# Minibinder variants against a Flavobacterium TonB C-terminal domain-containing protein

The target is a TonB C-terminal domain-containing protein from Flavobacterium.

Target sequence, possibly a single domain: MLITTISFAQTESQVNREETRTVEDKMEATQRIVDYENEIFRDGSIEINPEYPGGPEAVDTYLKKKIKVSKEELEKQGNKKIYAQFVIEKNGSLSDIKVLNSSSTELSEEFTKALKKMPKWKPAKQNNQIVRSSYILVFKPNTN

Starting binder: LHIMRKILAAGLNPLSPDELEQLFVDLQNEINEYDRKLGINLDDDEEMITKLYRRMEYASDHNDVKAFQKHMKKFKKQVREIIKSVKAAQ

Backbone model:
Amino acid sequence: MLITTISFAQTESQVNREETRTVEDKMEATQRIVDYENEIFRDGSIEINPEYPGGPEAVDTYLKKKIKVSKEELEKQGNKKIYAQFVIEKNGSLSDIKVLNSSSTELSEEFTKALKKMPKWKPAKQNNQIVRSSYILVFKPNTN
Amino acid sequence: LHIMRKILAAGLNPLSPDELEQLFVDLQNEINEYDRKLGINLDDDEEMITKLYRRMEYASDHNDVKAFQKHMKKFKKQVREIIKSVKAAQ
């Protein structure tokens, strides 16, 4: 066995590959950390779900107080539910608010304004880390 | 049952986010009409439809065709159960 010859060629090639792999590994690990921090988590994969202060009943109470539209606009909505999709940021603020199934622009705008003024939510946690999460809120404007 | 039958006739290929959103809204409105007209409780069905919509939206956003098709199959199954409940109440 020609250990000396194999060792020189293998050692030089091994060192170069290890240095290259080490740099690439650090870059990939850094990118994975950045990707995780930007990731938006959704239902079914979240260990600790985000939570509005006071829970679901407090959400309903808040929206009923803050959405200010005429009785005519509420009647146009009828029995249809309104949906709001948004991101709960790591600091508990809401972003990327999208309102679905609203009967009018006025109702959509009032719903969006109410959501923007919400107190901060308790953010979701995954793997002992606070994460960004996506949420869908269902609201029935014509109940009680 | 127009929206529900349309969904069952559809394939499993991913929908764009806008197409999926419109499908979700139309379906929920149709379910709510039957809930109101027939006095049946479809809340659990609506909740499942909403969960599956969110999973399909995520799959579409990430170009995950297999996940989308998996969730669309479950979505169509849930729609079939709703149709059975509506027909039984009529």

All structures and changes in binding described here are computed predictions, not measurements.

## Candidate 1

Q: With the starting binder as the reference, what does E21->M + Y58->K do?

A: It is predicted to bind far worse. In the reference, binder E21 (helix 2) forms a salt bridge with target K98 and touches L100, while binder Y58 (helix 3) lies against target R42. The candidate cannot be placed reliably, perhaps because methionine loses the charge pair and lysine repels R42.

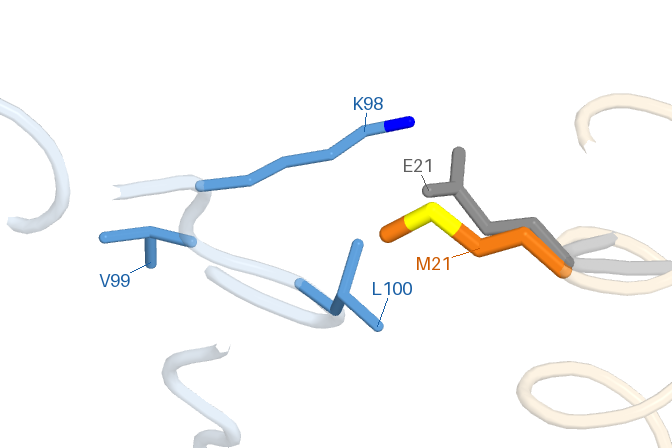
E21->M overlaid on the reference pose, with the old side chain gray, the new orange, and target K98, V99 and L100 blue. Only one of the repeated predictions is pictured each time, with dashes for its possible hydrogen bonds; the description keeps to bonds found in a majority of the models.

## Candidate 2

Q: How does Q28->V + D61->E fare?

A: The modelled interaction gets much stronger, making this the reference. On helix 2, valine keeps glutamine's contact with target Y83. On helix 3, E61 gains a salt bridge to target R42, plausibly through its longer reach. Binder D43 also pairs with target K81, and binder E46 hydrogen-bonds to target Y83. Neither replacement can be credited alone.

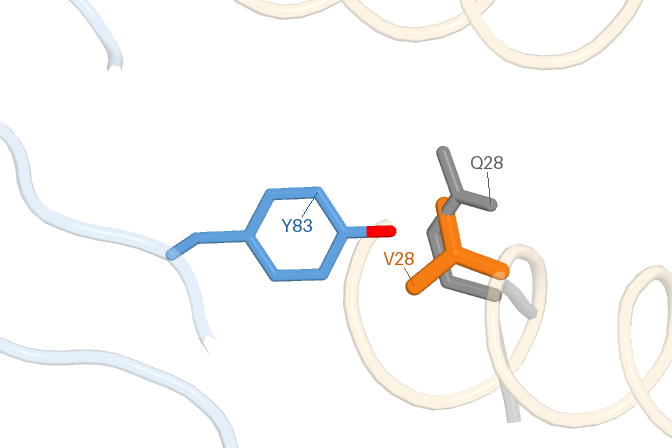
Q28->V beside target Y83.

## Candidate 3

Q: What follows from E21->K + R36->K?

A: The pair is predicted to be very damaging, leaving no dependable binding geometry. Binder R36 (helix 2) rests against target N79 in the reference, and lysine preserves its charge. The reversal at 21, however, probably turns attraction to target K98 into repulsion.

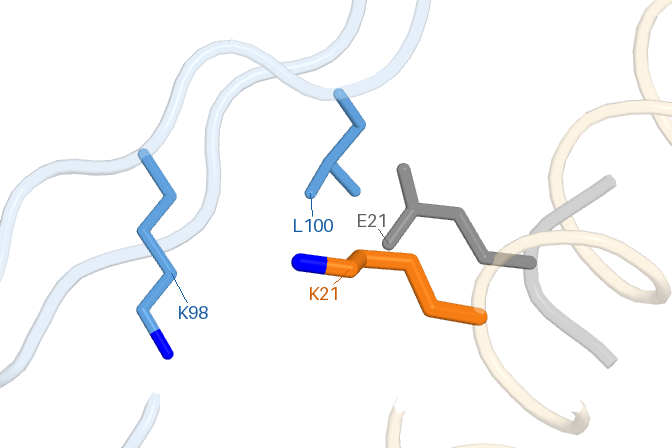
E21->K beside target K98 and L100.

## Candidate 4

Q: What about N32->S + E46->V + M72->F?

A: Predicted binding is far worse. In the reference, binder N32 (helix 2) hydrogen-bonds to target N79's backbone, binder E46 (helix 3) engages target K81 and Y83, and binder M72 (helix 4) has no stable target contact. Serine may be too short, but the candidate's uncertain placement leaves the cause open.

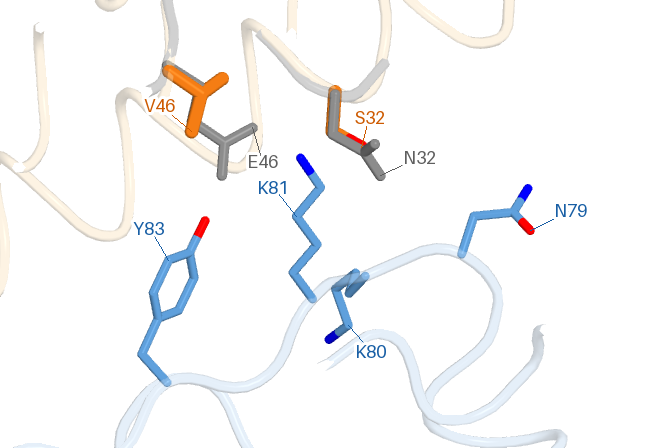
E46->V and N32->S overlaid on the reference pose near target N79, K80, K81 and Y83.

## Candidate 5

Q: How does V25->N + R54->N + Y58->A compare?

A: The modelled interaction gets much weaker, with no convincing arrangement. Binder V25 (helix 2) normally touches target N101, while on helix 3, R54 lies along target strand S134–I136 and Y58 meets target R42. Shortening both helix 3 residues plausibly removes useful packing.

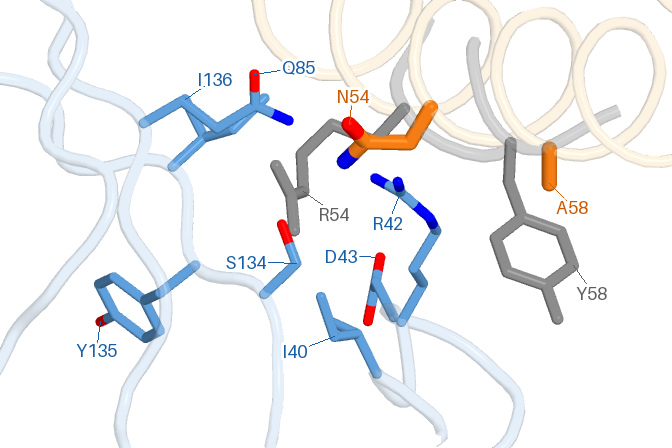
R54->N and Y58->A near target R42, S134, Y135 and I136.

## Candidate 6

Q: What does F24->R + V25->M + E46->M do?

A: It is predicted to bind far worse, and its contacts are unresolved. Reference residue F24 (helix 2) sits on target Y83 and L100, a hydrophobic patch that probably suits arginine poorly. The methionines also replace partners of target N101, K81 and Y83, so the blame may be shared.

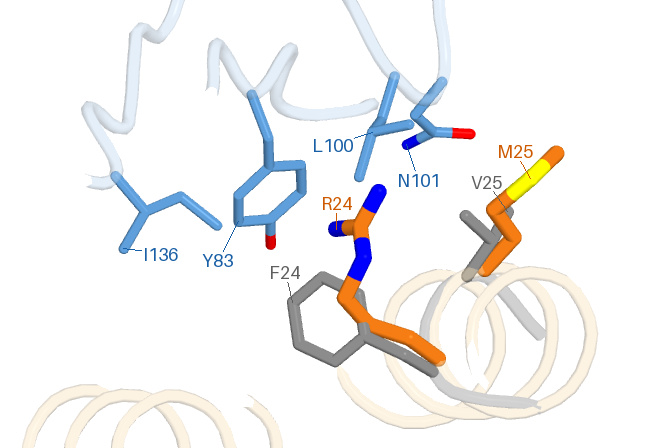
F24->R and V25->M overlaid on the reference pose near target Y83, L100, N101 and I136.

## Candidate 7

Q: What is the effect of R36->I + E46->R?

A: The combination is predicted to be severely damaging. No reliable complex emerges, but arginine at 46 would put a positive charge beside target K81, where glutamate forms a salt bridge. Isoleucine at 36 may also suit the polar target N79 poorly.

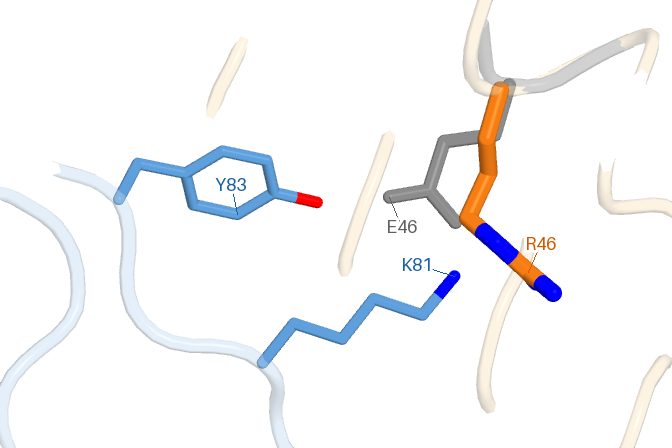
E46->R overlaid on the reference pose near target K81 and Y83.

## Candidate 8

Q: How does R36->E + R54->Q fare?

A: It is predicted to bind far better and becomes the reference. Binder E36 hydrogen-bonds to target N79's backbone, where arginine only rests against that residue. Binder Q54 gives up hydrogen bonds to target S134 but packs against R42 and I136. Removing a positive charge beside target R42 plausibly relieves repulsion, though either replacement may contribute.

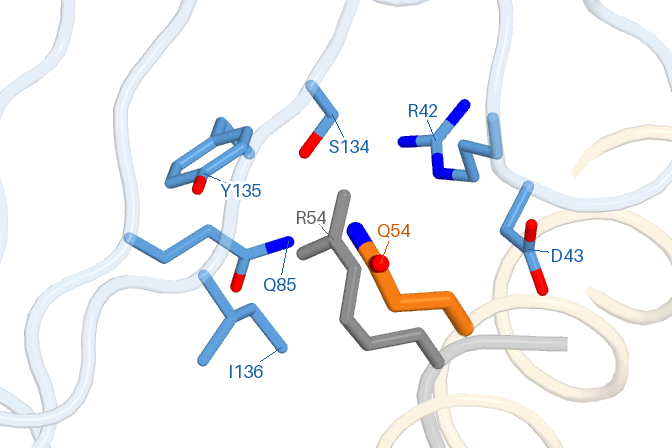
R54->Q near target R42, S134 and I136.

## Candidate 9

Q: What happens with E46->W + Q54->I?

A: The modelled interaction gets much weaker. Binder W46 touches target K81 and Y83 without glutamate's salt bridge or hydrogen bond, while binder I54 still meets target R42 and I136. Bulky or greasy side chains may fit these partly charged sites poorly.

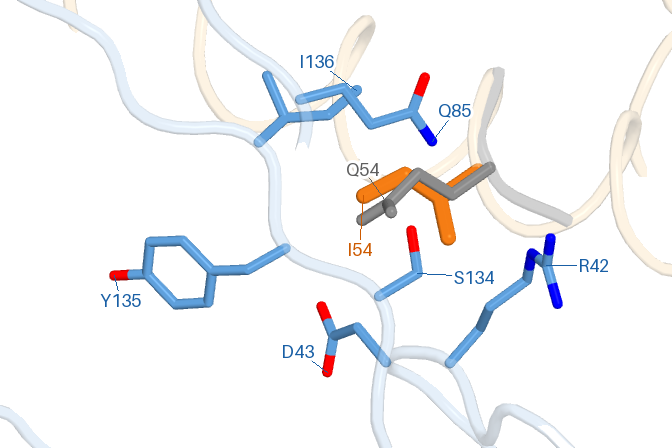
Q54->I near target R42 and I136.

## Candidate 10

Q: What about A10->L + N32->S + Q54->G?

A: This candidate is predicted to bind worse. Binder loop position 10 makes no lasting contact either way. Serine loses asparagine's hold on target K80 and K81, including a backbone hydrogen bond, and glycine only grazes target I136. Both are probably too small, and glycine may also loosen helix 3.

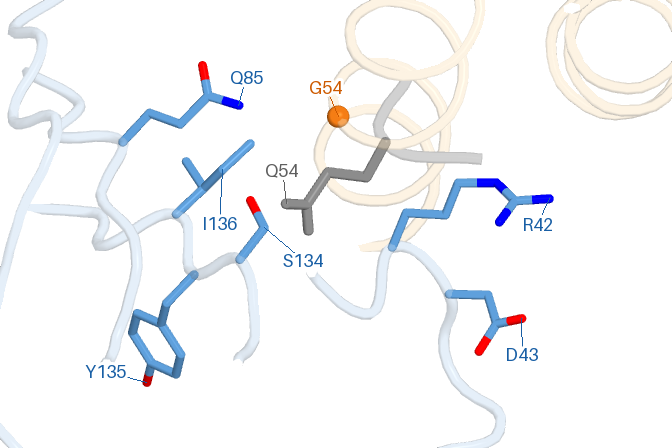
Q54->G near target R42 and I136.

## Candidate 11

Q: How does D43->T + E46->L + Q54->S compare?

A: Predicted binding falls sharply. Binder D43 (helix 3) pairs with target K81 and K140, whereas threonine merely brushes K81. Leucine removes another salt bridge to K81, and serine scarcely reaches target R42 and I136. Lost charge pairing and thinner packing probably add up.

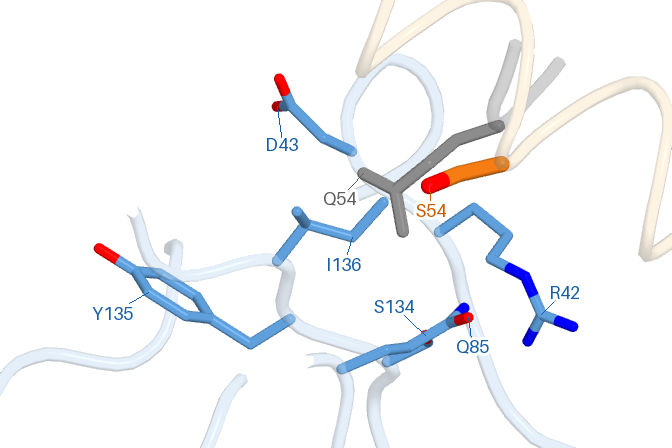
Q54->S near target R42 and I136.

## Candidate 12

Q: What does D35->E + Q54->Y do?

A: It is predicted to be very damaging. Binder position 35 (helix 2) keeps its salt bridge to target K81, and tyrosine adds backbone hydrogen bonds to target Y135 and I136. Binder E57 loses its hydrogen bond to target Q85, but the contacts do not explain so large a drop.

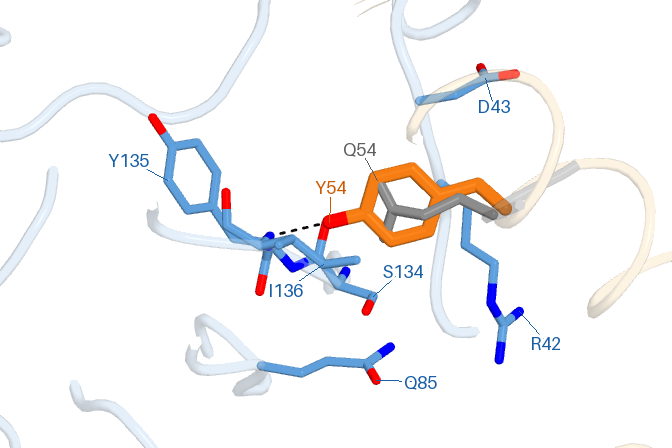
Q54->Y near target R42, Q85, Y135 and I136.

## Candidate 13

Q: What follows from E36->K + Y53->E + E57->N?

A: The modelled interaction gets far weaker, with no trustworthy placement. On the reference's helix 3, Y53 covers target I136, and E57 engages target R42 and Q85. The replacements would put charge against I136, remove a salt bridge and bring lysine near a lysine-rich target loop, all plausible costs.

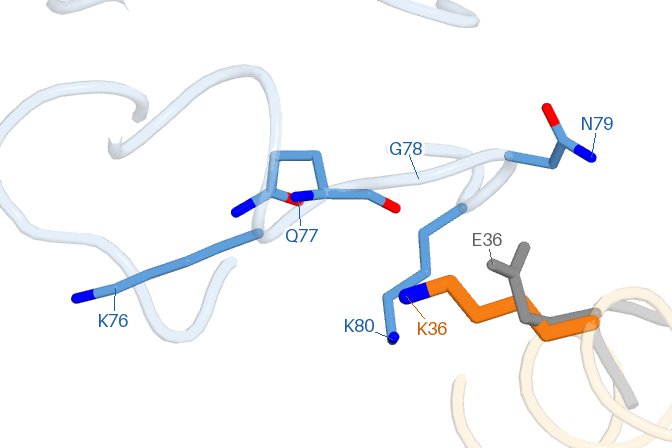
E36->K overlaid on the reference pose near target K76, N79 and K80.

## Candidate 14

Q: How does E46->A + E57->Q + E61->D fare?

A: It is predicted to be advantageous and becomes the reference. Alanine surrenders the bonds to target K81 and Y83, so binder E46 is dispensable in this combination. Glutamine trades a salt bridge with target R42 for a hydrogen bond and retains target Q85, while aspartate still pairs with R42. Binder Y58 gains contacts with target F41 and S45, and binder Q54 with target D43, suggesting that helix 3 settles closer to this loop.

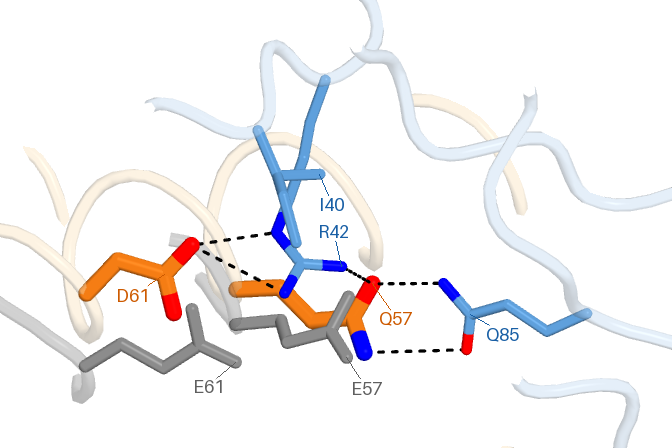
E57->Q and E61->D near target I40, R42 and Q85.

## Candidate 15

Q: What is the effect of D35->N + Q54->K?

A: The candidate is predicted to bind worse. Asparagine loses the salt bridge to target K81, and binder D43 loses target K140, although binder E33 gains one with target K80. Lysine keeps glutamine's contacts but returns positive charge near target R42. Poorer charge matching is a likely cause.

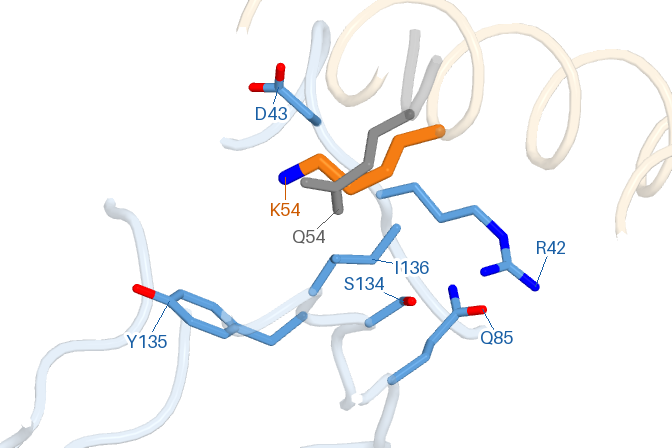
Q54->K near target R42, D43 and I136.

## Candidate 16

Q: What happens with D43->Q + R55->K + D61->I?

A: The modelled interaction gets much weaker. Glutamine offers a hydrogen bond to target K81 in place of salt bridges to K81 and K140. Binder R55 (helix 3) pairs with target D43, which lysine hardly reaches, and isoleucine lets go of target R42. Losing charge pairs along the helix probably explains the decline.

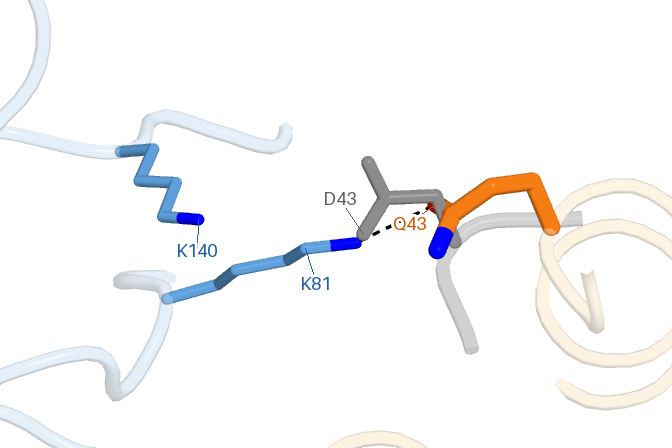
Binder D43->Q near target K81 and K140.

## Candidate 17

Q: How does E21->Y + F24->W compare?

A: It is predicted to bind far worse. Tyrosine forfeits the salt bridge to target K98. Tryptophan keeps target Y83 and L100 and adds I136, but binder V25 and V28 lose target N101, suggesting that the larger rings displace helix 2.

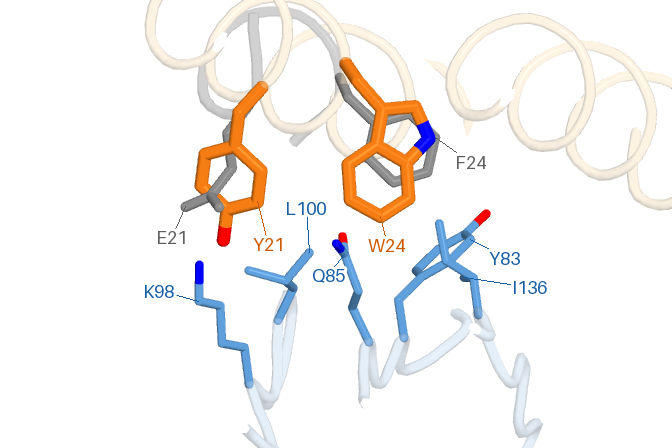
F24->W and E21->Y near target Y83, K98, L100 and I136.

## Candidate 18

Q: What does Y53->T + Q57->R + D61->A do?

A: It is predicted to be highly damaging, and the complex is uncertain. Threonine probably covers target I136 less well than tyrosine. Target R42 would also face a like charge at binder position 57 while losing its acidic partner at 61.

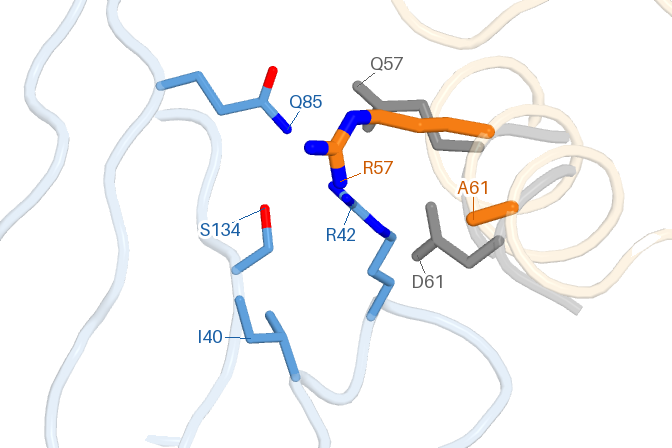
Q57->R and D61->A overlaid on the reference pose near target R42 and Q85.

## What this target wants from a binder

Candidate 14 is best overall and is predicted to bind far better than the start. It carries Q28->V + R36->E + E46->A + R54->Q + E57->Q, with position 61 back at aspartate.

Final binder: LHIMRKILAAGLNPLSPDELEQLFVDLVNEINEYDEKLGINLDDDAEMITKLYQRMQYASDHNDVKAFQKHMKKFKKQVREIIKSVKAAQ

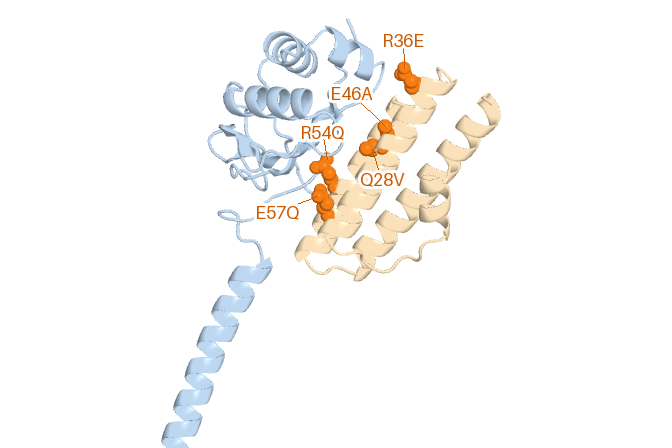
The final complex, with the target pale blue, the binder pale orange and side chains that differ from the start as orange spheres.

The predictions favor acidic binder residues facing the target's positive charges: E21 for K98, D35 and D43 for K81, D43 also for K140, and an acid at 61 for R42. Binder R55 supplies the opposite pairing, with target D43.

They also favor a hydrophobic center, with binder F24, V25 and V28 over target Y83, L100 and N101, and binder T50 and Y53 on target I136. Around it, neutral amides suit binder positions 32, 54 and 57, and the ring of binder Y58 lies along the target's E39–S45 loop.

They disfavor positive charge at binder positions 21, 24, 36, 46, 54 and 57, larger rings at 21, 24, 46 and 54, and small residues at 32 and 54. Every candidate combines replacements, so these preferences for single positions remain inferences.